A binder for this site must fit against nonpolar rings and side chains while satisfying the charged and polar groups among them. The target, a DUF4160 domain-containing protein from Leptolyngbyaceae, presents a helix with both acidic and basic residues, next to loops bearing prolines and serines. Every effect on binding described here comes from a computed assessment of a modelled structure, not from an experiment.

The target sequence is: MVPTLLQTGDIRILVYPGDHPPIHVHVVTKDRSLEVKINISGSEPIEMRPAKDERMKTTAKHTRQALKLCSDNLEMLRVGAEKYYAAQ

The starting nanobody is: QVQLVESGGGLVQAGGSLRLSCAASGFTVSSYTMAWYRQAPGKEREWVAAIFSSINATKYADSVKGRFTISRDNAKNTVYLQMNSLKPEDTAVYYCYVNMNLEYWGQGTQVTVSA

A model of the two together, with the target as the first chain:
Amino acid sequence: MVPTLLQTGDIRILVYPGDHPPIHVHVVTKDRSLEVKINISGSEPIEMRPAKDERMKTTAKHTRQALKLCSDNLEMLRVGAEKYYAAQ
Amino acid sequence: QVQLVESGGGLVQAGGSLRLSCAASGFTVSSYTMAWYRQAPGKEREWVAAIFSSINATKYADSVKGRFTISRDNAKNTVYLQMNSLKPEDTAVYYCYVNMNLEYWGQGTQVTVSA
Repeated sequence: MVPTLLQTGDIRILVYPGDHPPIHVHVVTKDRSLEVKINISGSEPIEMRPAKDERMKTTAKHTRQALKLCSDNLEMLRVGAEKYYAAQ
Repeated sequence: QVQLVESGGGLVQAGGSLRLSCAASGFTVSSYTMAWYRQAPGKEREWVAAIFSSINATKYADSVKGRFTISRDNAKNTVYLQMNSLKPEDTAVYYCYVNMNLEYWGQGTQVTVSA
């Protein structure tokens, strides 16, 4: 079970185990139809491309919403992600 | 302009110690998660250690836990990797790494551990 760092409306922001820097989160819809990775290690969030073997998709609308939500909560999300990674 | 310069590598016998340094310029090391990676000949670059920016914590790959320590000196804008109880399998080029919206790598420093 991966932790949810933020949930609002149809969107959840999750952190997954096993990865190393750059610090990132996954922003998913409630029905799990859309997912985008967002790099939160810098001064502003940036969309990340899926890994070669990852099967996720997003829309321009979902990505825009994900970036805004991450930007508005950047410090809280980074602290949460870092705590999760450090506890692994 | 961001720059990372590693130093401190060398030849050491198994069981020995080395301290690697990563001198950073163009940014403040305490503001970003910093990491060390290493690459042995014929192998993929692998993560070794990280020191986090937003919490006071570090994390290590299983293969180095208890032997390696990452730290930073904010006055010198430098990150360190203290490597103790070195083994031949630690032989690699060691790279300093930061991601600040772009990835930045140092040129690397060679560590060679003889049996």

Residues are numbered sequentially along each chain, not by an antibody convention, and all mutations are in the binder.

At the start, the binder's CDR2 lies against the target helix. Its S53 side chain and the backbone of S54 and I55 hydrogen-bond to target E82, while its F52 and K59 rest on target Y85. Binder Y37, W47 and A50 meet the target loop at H20 and P21. From CDR3, N99 reaches target P22 and N39, and N101 touches target I46.

## Step 1

F52L, S54R and L102T together leave predicted binding essentially unchanged. Arginine at 54 adds a salt bridge to target E75, but also approaches the like charge of target R78. Leucine at 52 keeps the phenylalanine's contacts with target E82 and Y85 while giving up I23 and A86, and position 102 has no lasting contact either way. These effects may offset one another, and the starting design is retained.

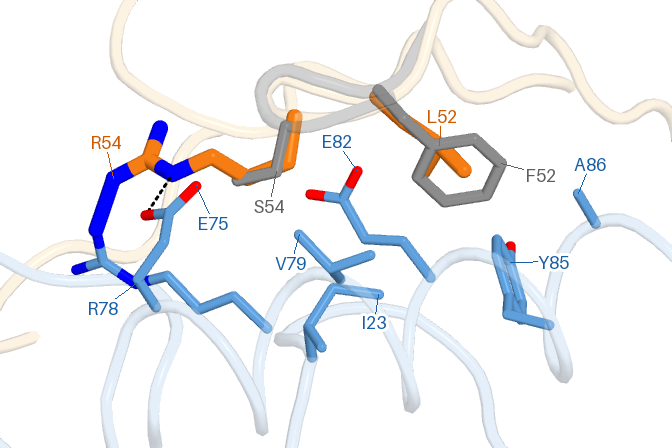
S54R and F52L, with old side chains in gray, new ones in orange, and target residues including E75, E82 and Y85 in blue. Dashes in these pictures mark polar contacts in a single prediction; the text follows the consensus of the predictions, so the two can differ.

## Step 2

S53E with A57V gives a predicted loss. The variant cannot be placed reliably on the target, so only the old contacts offer clues. Binder S53 hydrogen-bonds to target E82, and a glutamate would plausibly replace that bond with repulsion. Binder A57 only grazes target A86, though valine may contribute too. Neither mutation is kept.

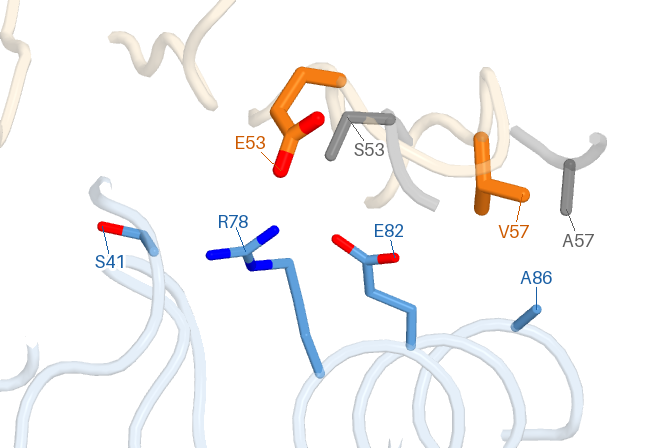
S53E and A57V beside target R78, E82 and A86.

## Step 3

Combining F52W, S53H and Y97L produces a predicted loss, with no dependable model of the complex. Tryptophan and histidine enlarge neighboring residues that already touch target E82, which may crowd the helix. Leucine removes a ring that lightly brushes target P21 and P22. The starting design stands.

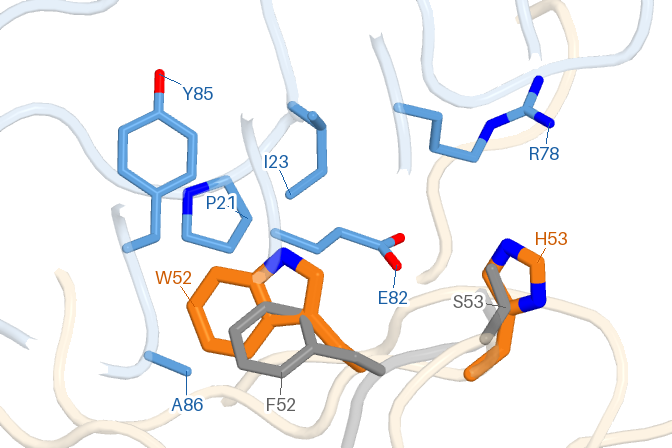
F52W and S53H near target I23, E82 and Y85.

## Step 4

S54R and N99S bring a predicted gain and are carried forward. Arginine preserves the backbone hydrogen bond to target E82, lays its long chain along the helix and forms a salt bridge with target E75, which may outweigh repulsion from target R78. Serine at 99, like the asparagine, touches target P22 and hydrogen-bonds to N39, and binder Y97 now settles against P22 as well. Since S54R also appears in the neutral first step, the gain cannot be assigned to it alone.

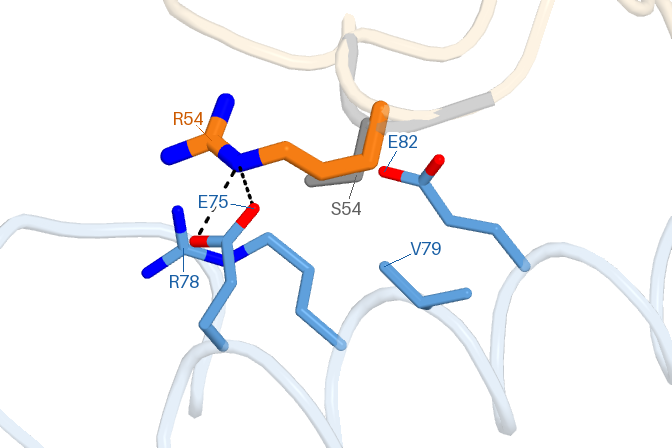
S54R with target E75, R78, V79 and E82.

## Step 5

Adding F52L and K59I yields a predicted gain, and both join the best design so far. Lysine at 59 contacts target Y85, whereas isoleucine touches both Y85 and P21, a nonpolar surface that should suit a branched hydrocarbon. Leucine at 52 keeps only its contact with target E82, and binder A35 and S99 loosen their contacts with the target prolines. The character of the packing may matter more here than its extent.

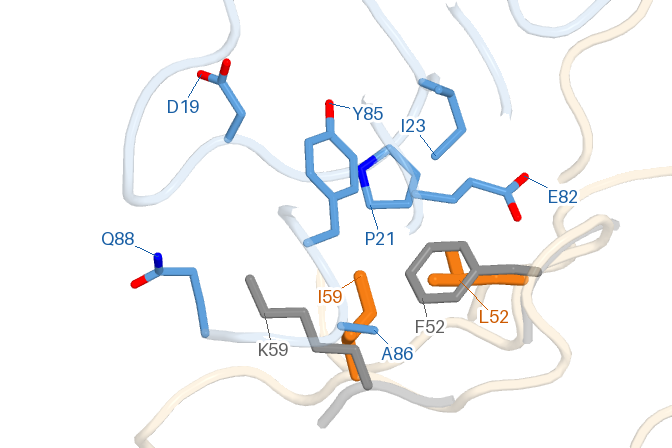
F52L and K59I among target P21, I23, E82 and Y85.

## Step 6

T33H and S53W cause a large predicted loss and are dropped. In the best design so far, T33 lies against target P21 and I23, and both T33 and S53 hydrogen-bond to target E82. The variant has no trustworthy placement, but bulky rings probably cannot reproduce the close fit of these small hydroxyl side chains.

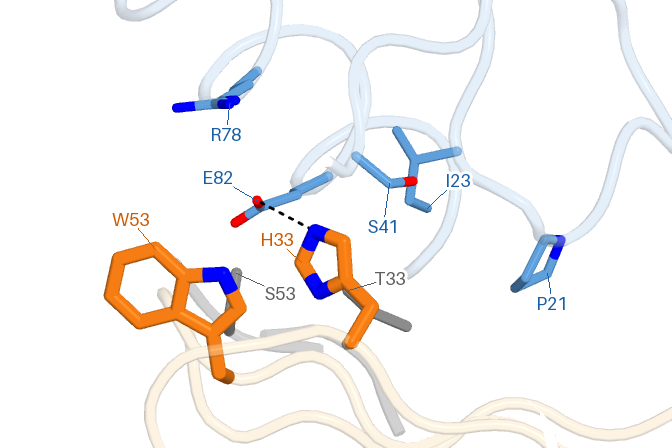
T33H and S53W with target P21, I23 and E82.

## Step 7

The result of A35F, R54I and Y97F is a predicted loss. Isoleucine stays against the helix but cannot form the salt bridge to target E75. Phenylalanine at 35 reaches target P21, P22 and S41, while binder T33, A50 and the new F97 lose packing on the proline loop, suggesting that the added ring displaces its neighbors. New hydrogen bonds to target R78 and S43 apparently do not compensate, and the set is discarded.

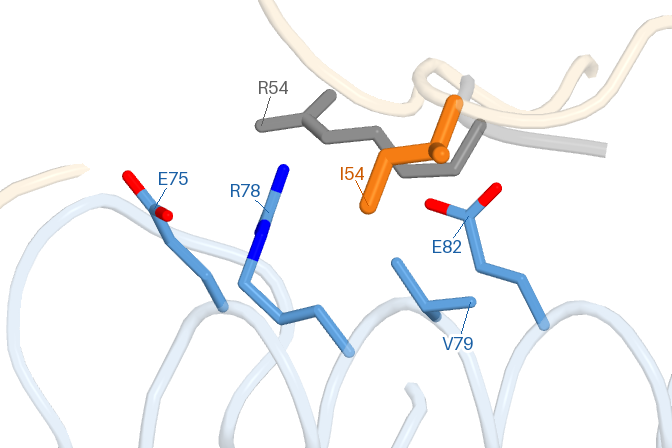
R54I alongside target E75, R78, V79 and E82.

## Step 8

R54T paired with S99Y leads to a large predicted loss, so neither stays. Threonine adds a hydrogen bond to target E82, but gives up the arginine's salt bridge and helix packing, and binder S53 loses its backbone bond to E82. Tyrosine at 99 leans on target N39 and S41 without the serine's hydrogen bond to N39. Either exchange could be costly.

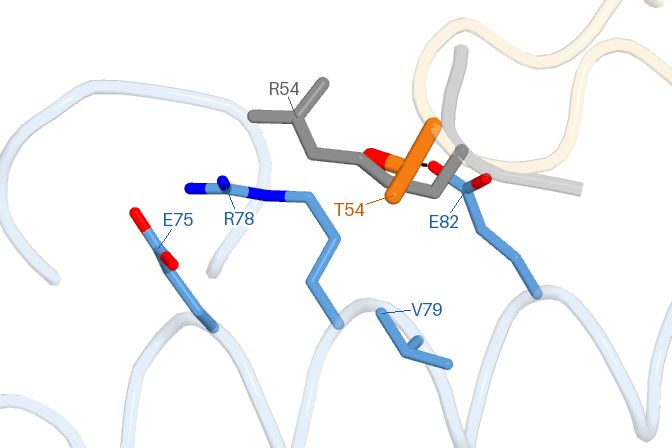
R54T and target residues E75, R78, V79 and E82.

## Step 9

With L52F, A57D and S99R, the design shows a predicted loss. The modelled nanobody adopts a different position: its F52 meets target L5, D57 hydrogen-bonds to target Y84, and R99 forms a salt bridge with target D72. These contacts belong to another arrangement and do not add to the earlier interface. The mutations are set aside.

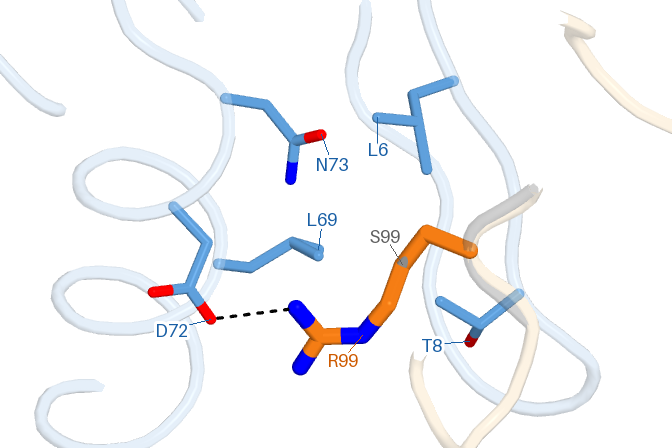
S99R near target L6, L69 and D72, with the old binder laid onto the new pose.

## Step 10

I59K, S99E and M100R incur a large predicted loss, and the binder's position becomes uncertain. Lysine returns a charge to the spot beside target P21 and Y85. Glutamate replaces the small serine bonded to target N39, and arginine replaces a methionine that skims target G42 and I46. Placing charges against these uncharged partners may be unfavorable, and none is retained.

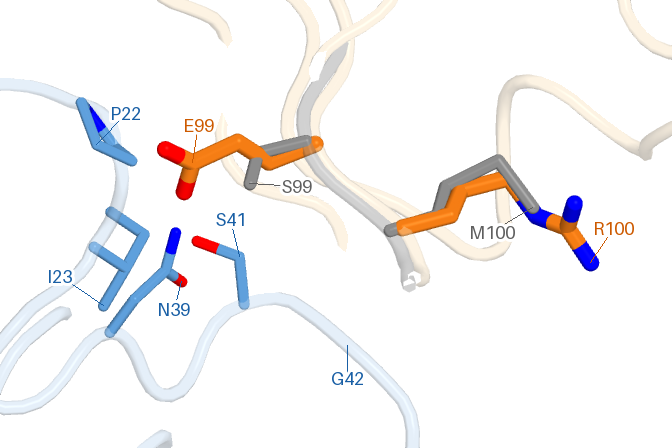
S99E and M100R near target P22, N39 and G42, with the variant laid onto the earlier design's pose.

## Step 11

Introducing T33Y, S53G and A57S gives a large predicted loss, without a convincing bound structure. Glycine removes the hydroxyl that position 53 offers target E82, and tyrosine is probably too long to mimic threonine there. The effect of serine at 57, near target A86, is unclear. The best design so far is unchanged.

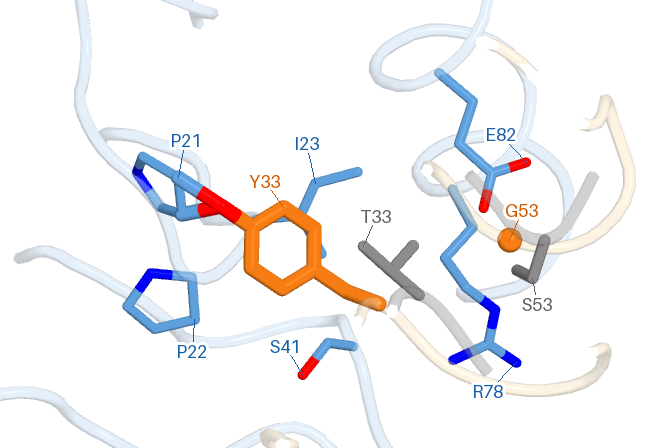
T33Y and S53G around target P21, I23 and E82.

## Step 12

A50I and N99N's parent comparison does not apply here; the mutations are A50I and S99N, and they bring a large predicted loss. No reliable complex emerges. Asparagine at 99 hydrogen-bonds to target N39 in the starting design, so suspicion falls more on isoleucine, which may not fit where alanine meets target P21. The two are not tested separately, and both are dropped.

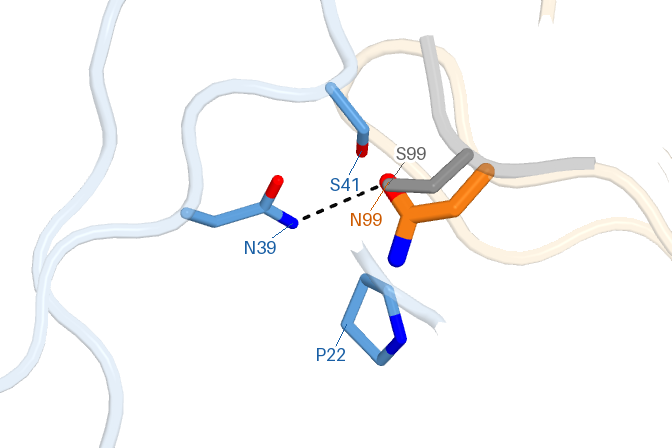
S99N beside target P22, N39 and S41.

## Step 13

Y97F, L102T and E103D produce a predicted gain, making this the best design so far. Phenylalanine keeps the ring contact with target P22 without the tyrosine's hydroxyl. Binder T102 has no persistent contact, and D103 only brushes target N39. The clearest difference lies at unmutated binder N101, which now hydrogen-bonds to the backbone and side chain of target S43. The mutations may therefore act indirectly, by adjusting the shape of CDR3.

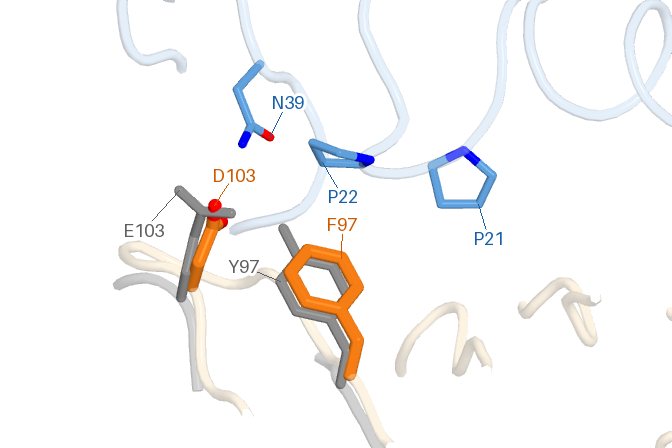
Y97F and E103D with target P21, P22 and N39.

## Step 14

Y32L, A50Y and R54L result in a large predicted loss and are not kept. Leucine at 54 retains much of the helix packing but forfeits the salt bridge to target E75. Tyrosine at 50 covers target H20 and P21, while binder T33 and W47 lose contact with P21, which suggests crowding. Position 32 remains marginal, and fresh contacts with target A86 and P21 do not rescue the design.

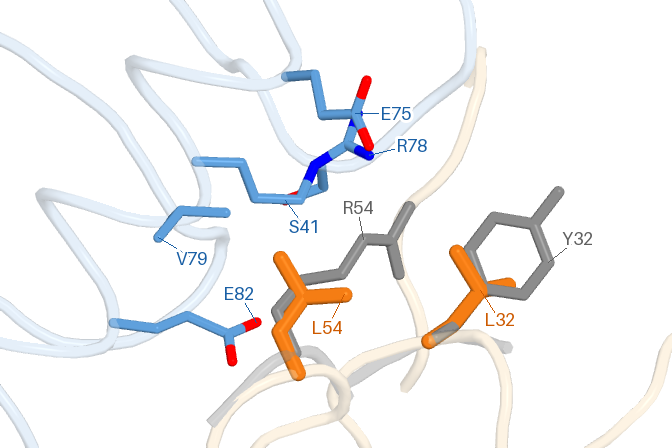
R54L and Y32L with target S41, E75, R78 and E82.

## Step 15

For R54S with A57E, the outcome is a large predicted loss, and the binding geometry is unresolved. Serine is too short and lacks the charge to replace arginine against target E75. Glutamate adds length and charge where alanine just reaches target A86. Both may matter, and the pair is rejected.

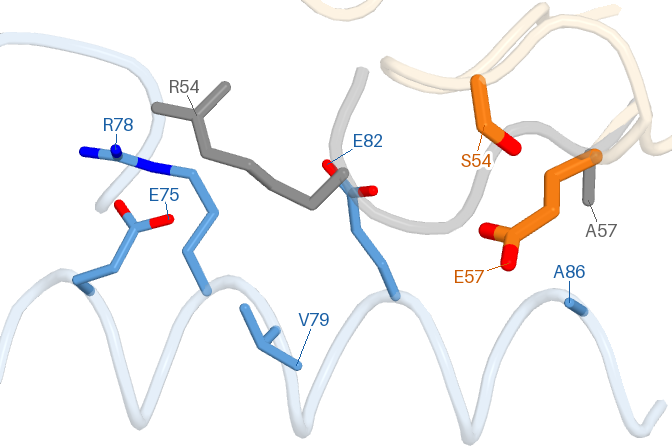
R54S and A57E near target E75, E82 and A86, with the variant laid onto the earlier design's pose.

## Step 16

L52F, R54L and F97Y give a large predicted loss, leaving no well-defined complex. Two of these restore starting residues that face target E82 and P22, and the third removes the charge paired with target E75. Each undoes part of an earlier gain, but their shares cannot be separated. None is carried forward.

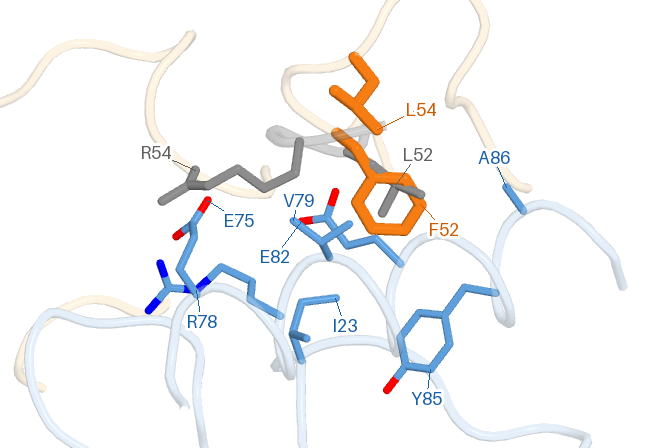
R54L and L52F near target I23, E75 and E82, with the variant laid onto the earlier design's pose.

## Step 17

Y32T, A35L and A50L together cause a large predicted loss and are discarded. Both alanines sit directly against target P21, whereas binder Y32 only skims target S41. The variant cannot be positioned with confidence, but two leucines plausibly overfill the space that receives the proline.

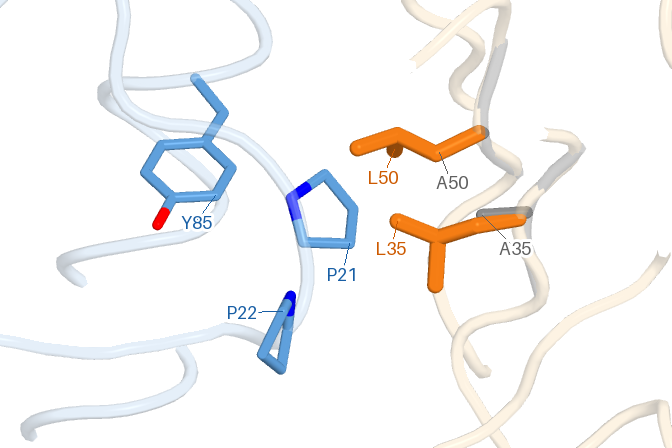
A50L and A35L near target P21, P22 and Y85, with the variant laid onto the earlier design's pose.

## Step 18

From T33R, L52Y and D103N comes a large predicted loss, with no credible placement on the target. Arginine could in principle pair with target E82, but may be too large for the threonine's place against target P21 and I23. Tyrosine adds bulk beside the same glutamate, while position 103 has little contact to lose. The best design so far stays as it is.

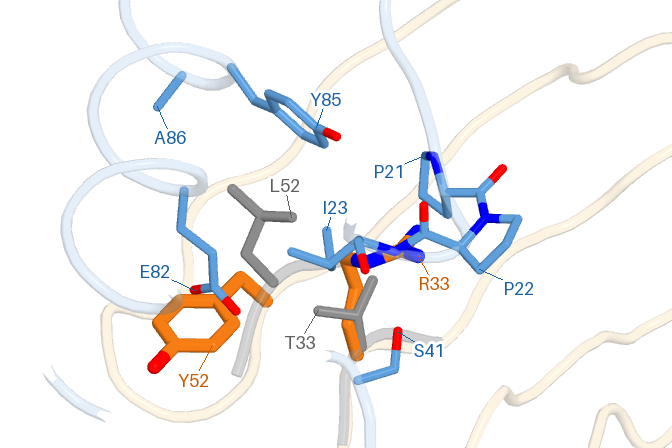
T33R and L52Y near target P21, I23 and E82, with the variant laid onto the earlier design's pose.

## What the target wants from a binder

The best design overall is that of step 13, a large predicted gain over the start, with a confidently modelled interface. It carries F52L, S54R, K59I, Y97F, N99S, L102T and E103D.

Its sequence is: QVQLVESGGGLVQAGGSLRLSCAASGFTVSSYTMAWYRQAPGKEREWVAAILSRINATIYADSVKGRFTISRDNAKNTVYLQMNSLKPEDTAVYYCFVSMNTDYWGQGTQVTVSA

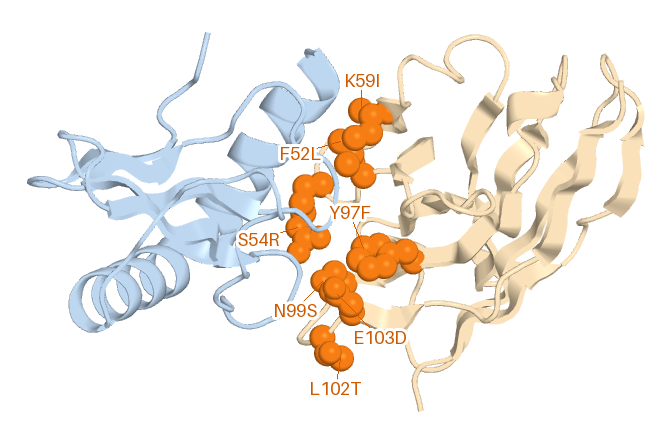
The whole final complex, with the target in pale blue, the binder in pale orange and the side chains that differ from the start as orange spheres.

On the helix, the predictions favor surrounding target E82 with hydrogen bonds from the small hydroxyl side chains of binder T33 and S53 and from the CDR2 backbone. They also favor arginine at binder 54, long enough to reach target E75, and medium-sized nonpolar residues at 52 and 59, against target E82 and Y85 respectively.

On the loops, the preferred design receives target P21 with alanines at binder 35 and 50, supported by framework Y37 and W47, and sets binder F97 against target P22. Compact, neutral polar residues supply the CDR3 hydrogen bonds, from S99 to target N39 and from N101 to target S43. Binder E44 adds a salt bridge to target K52.

The predictions argue against bulk at binder 33, 35 and 50, replacing S53 or R54, aromatic rings at 52, acidic residues at 57, and large or charged residues at 99. Because every step combines mutations, these preferences are inferences from recurring patterns rather than effects established for single residues.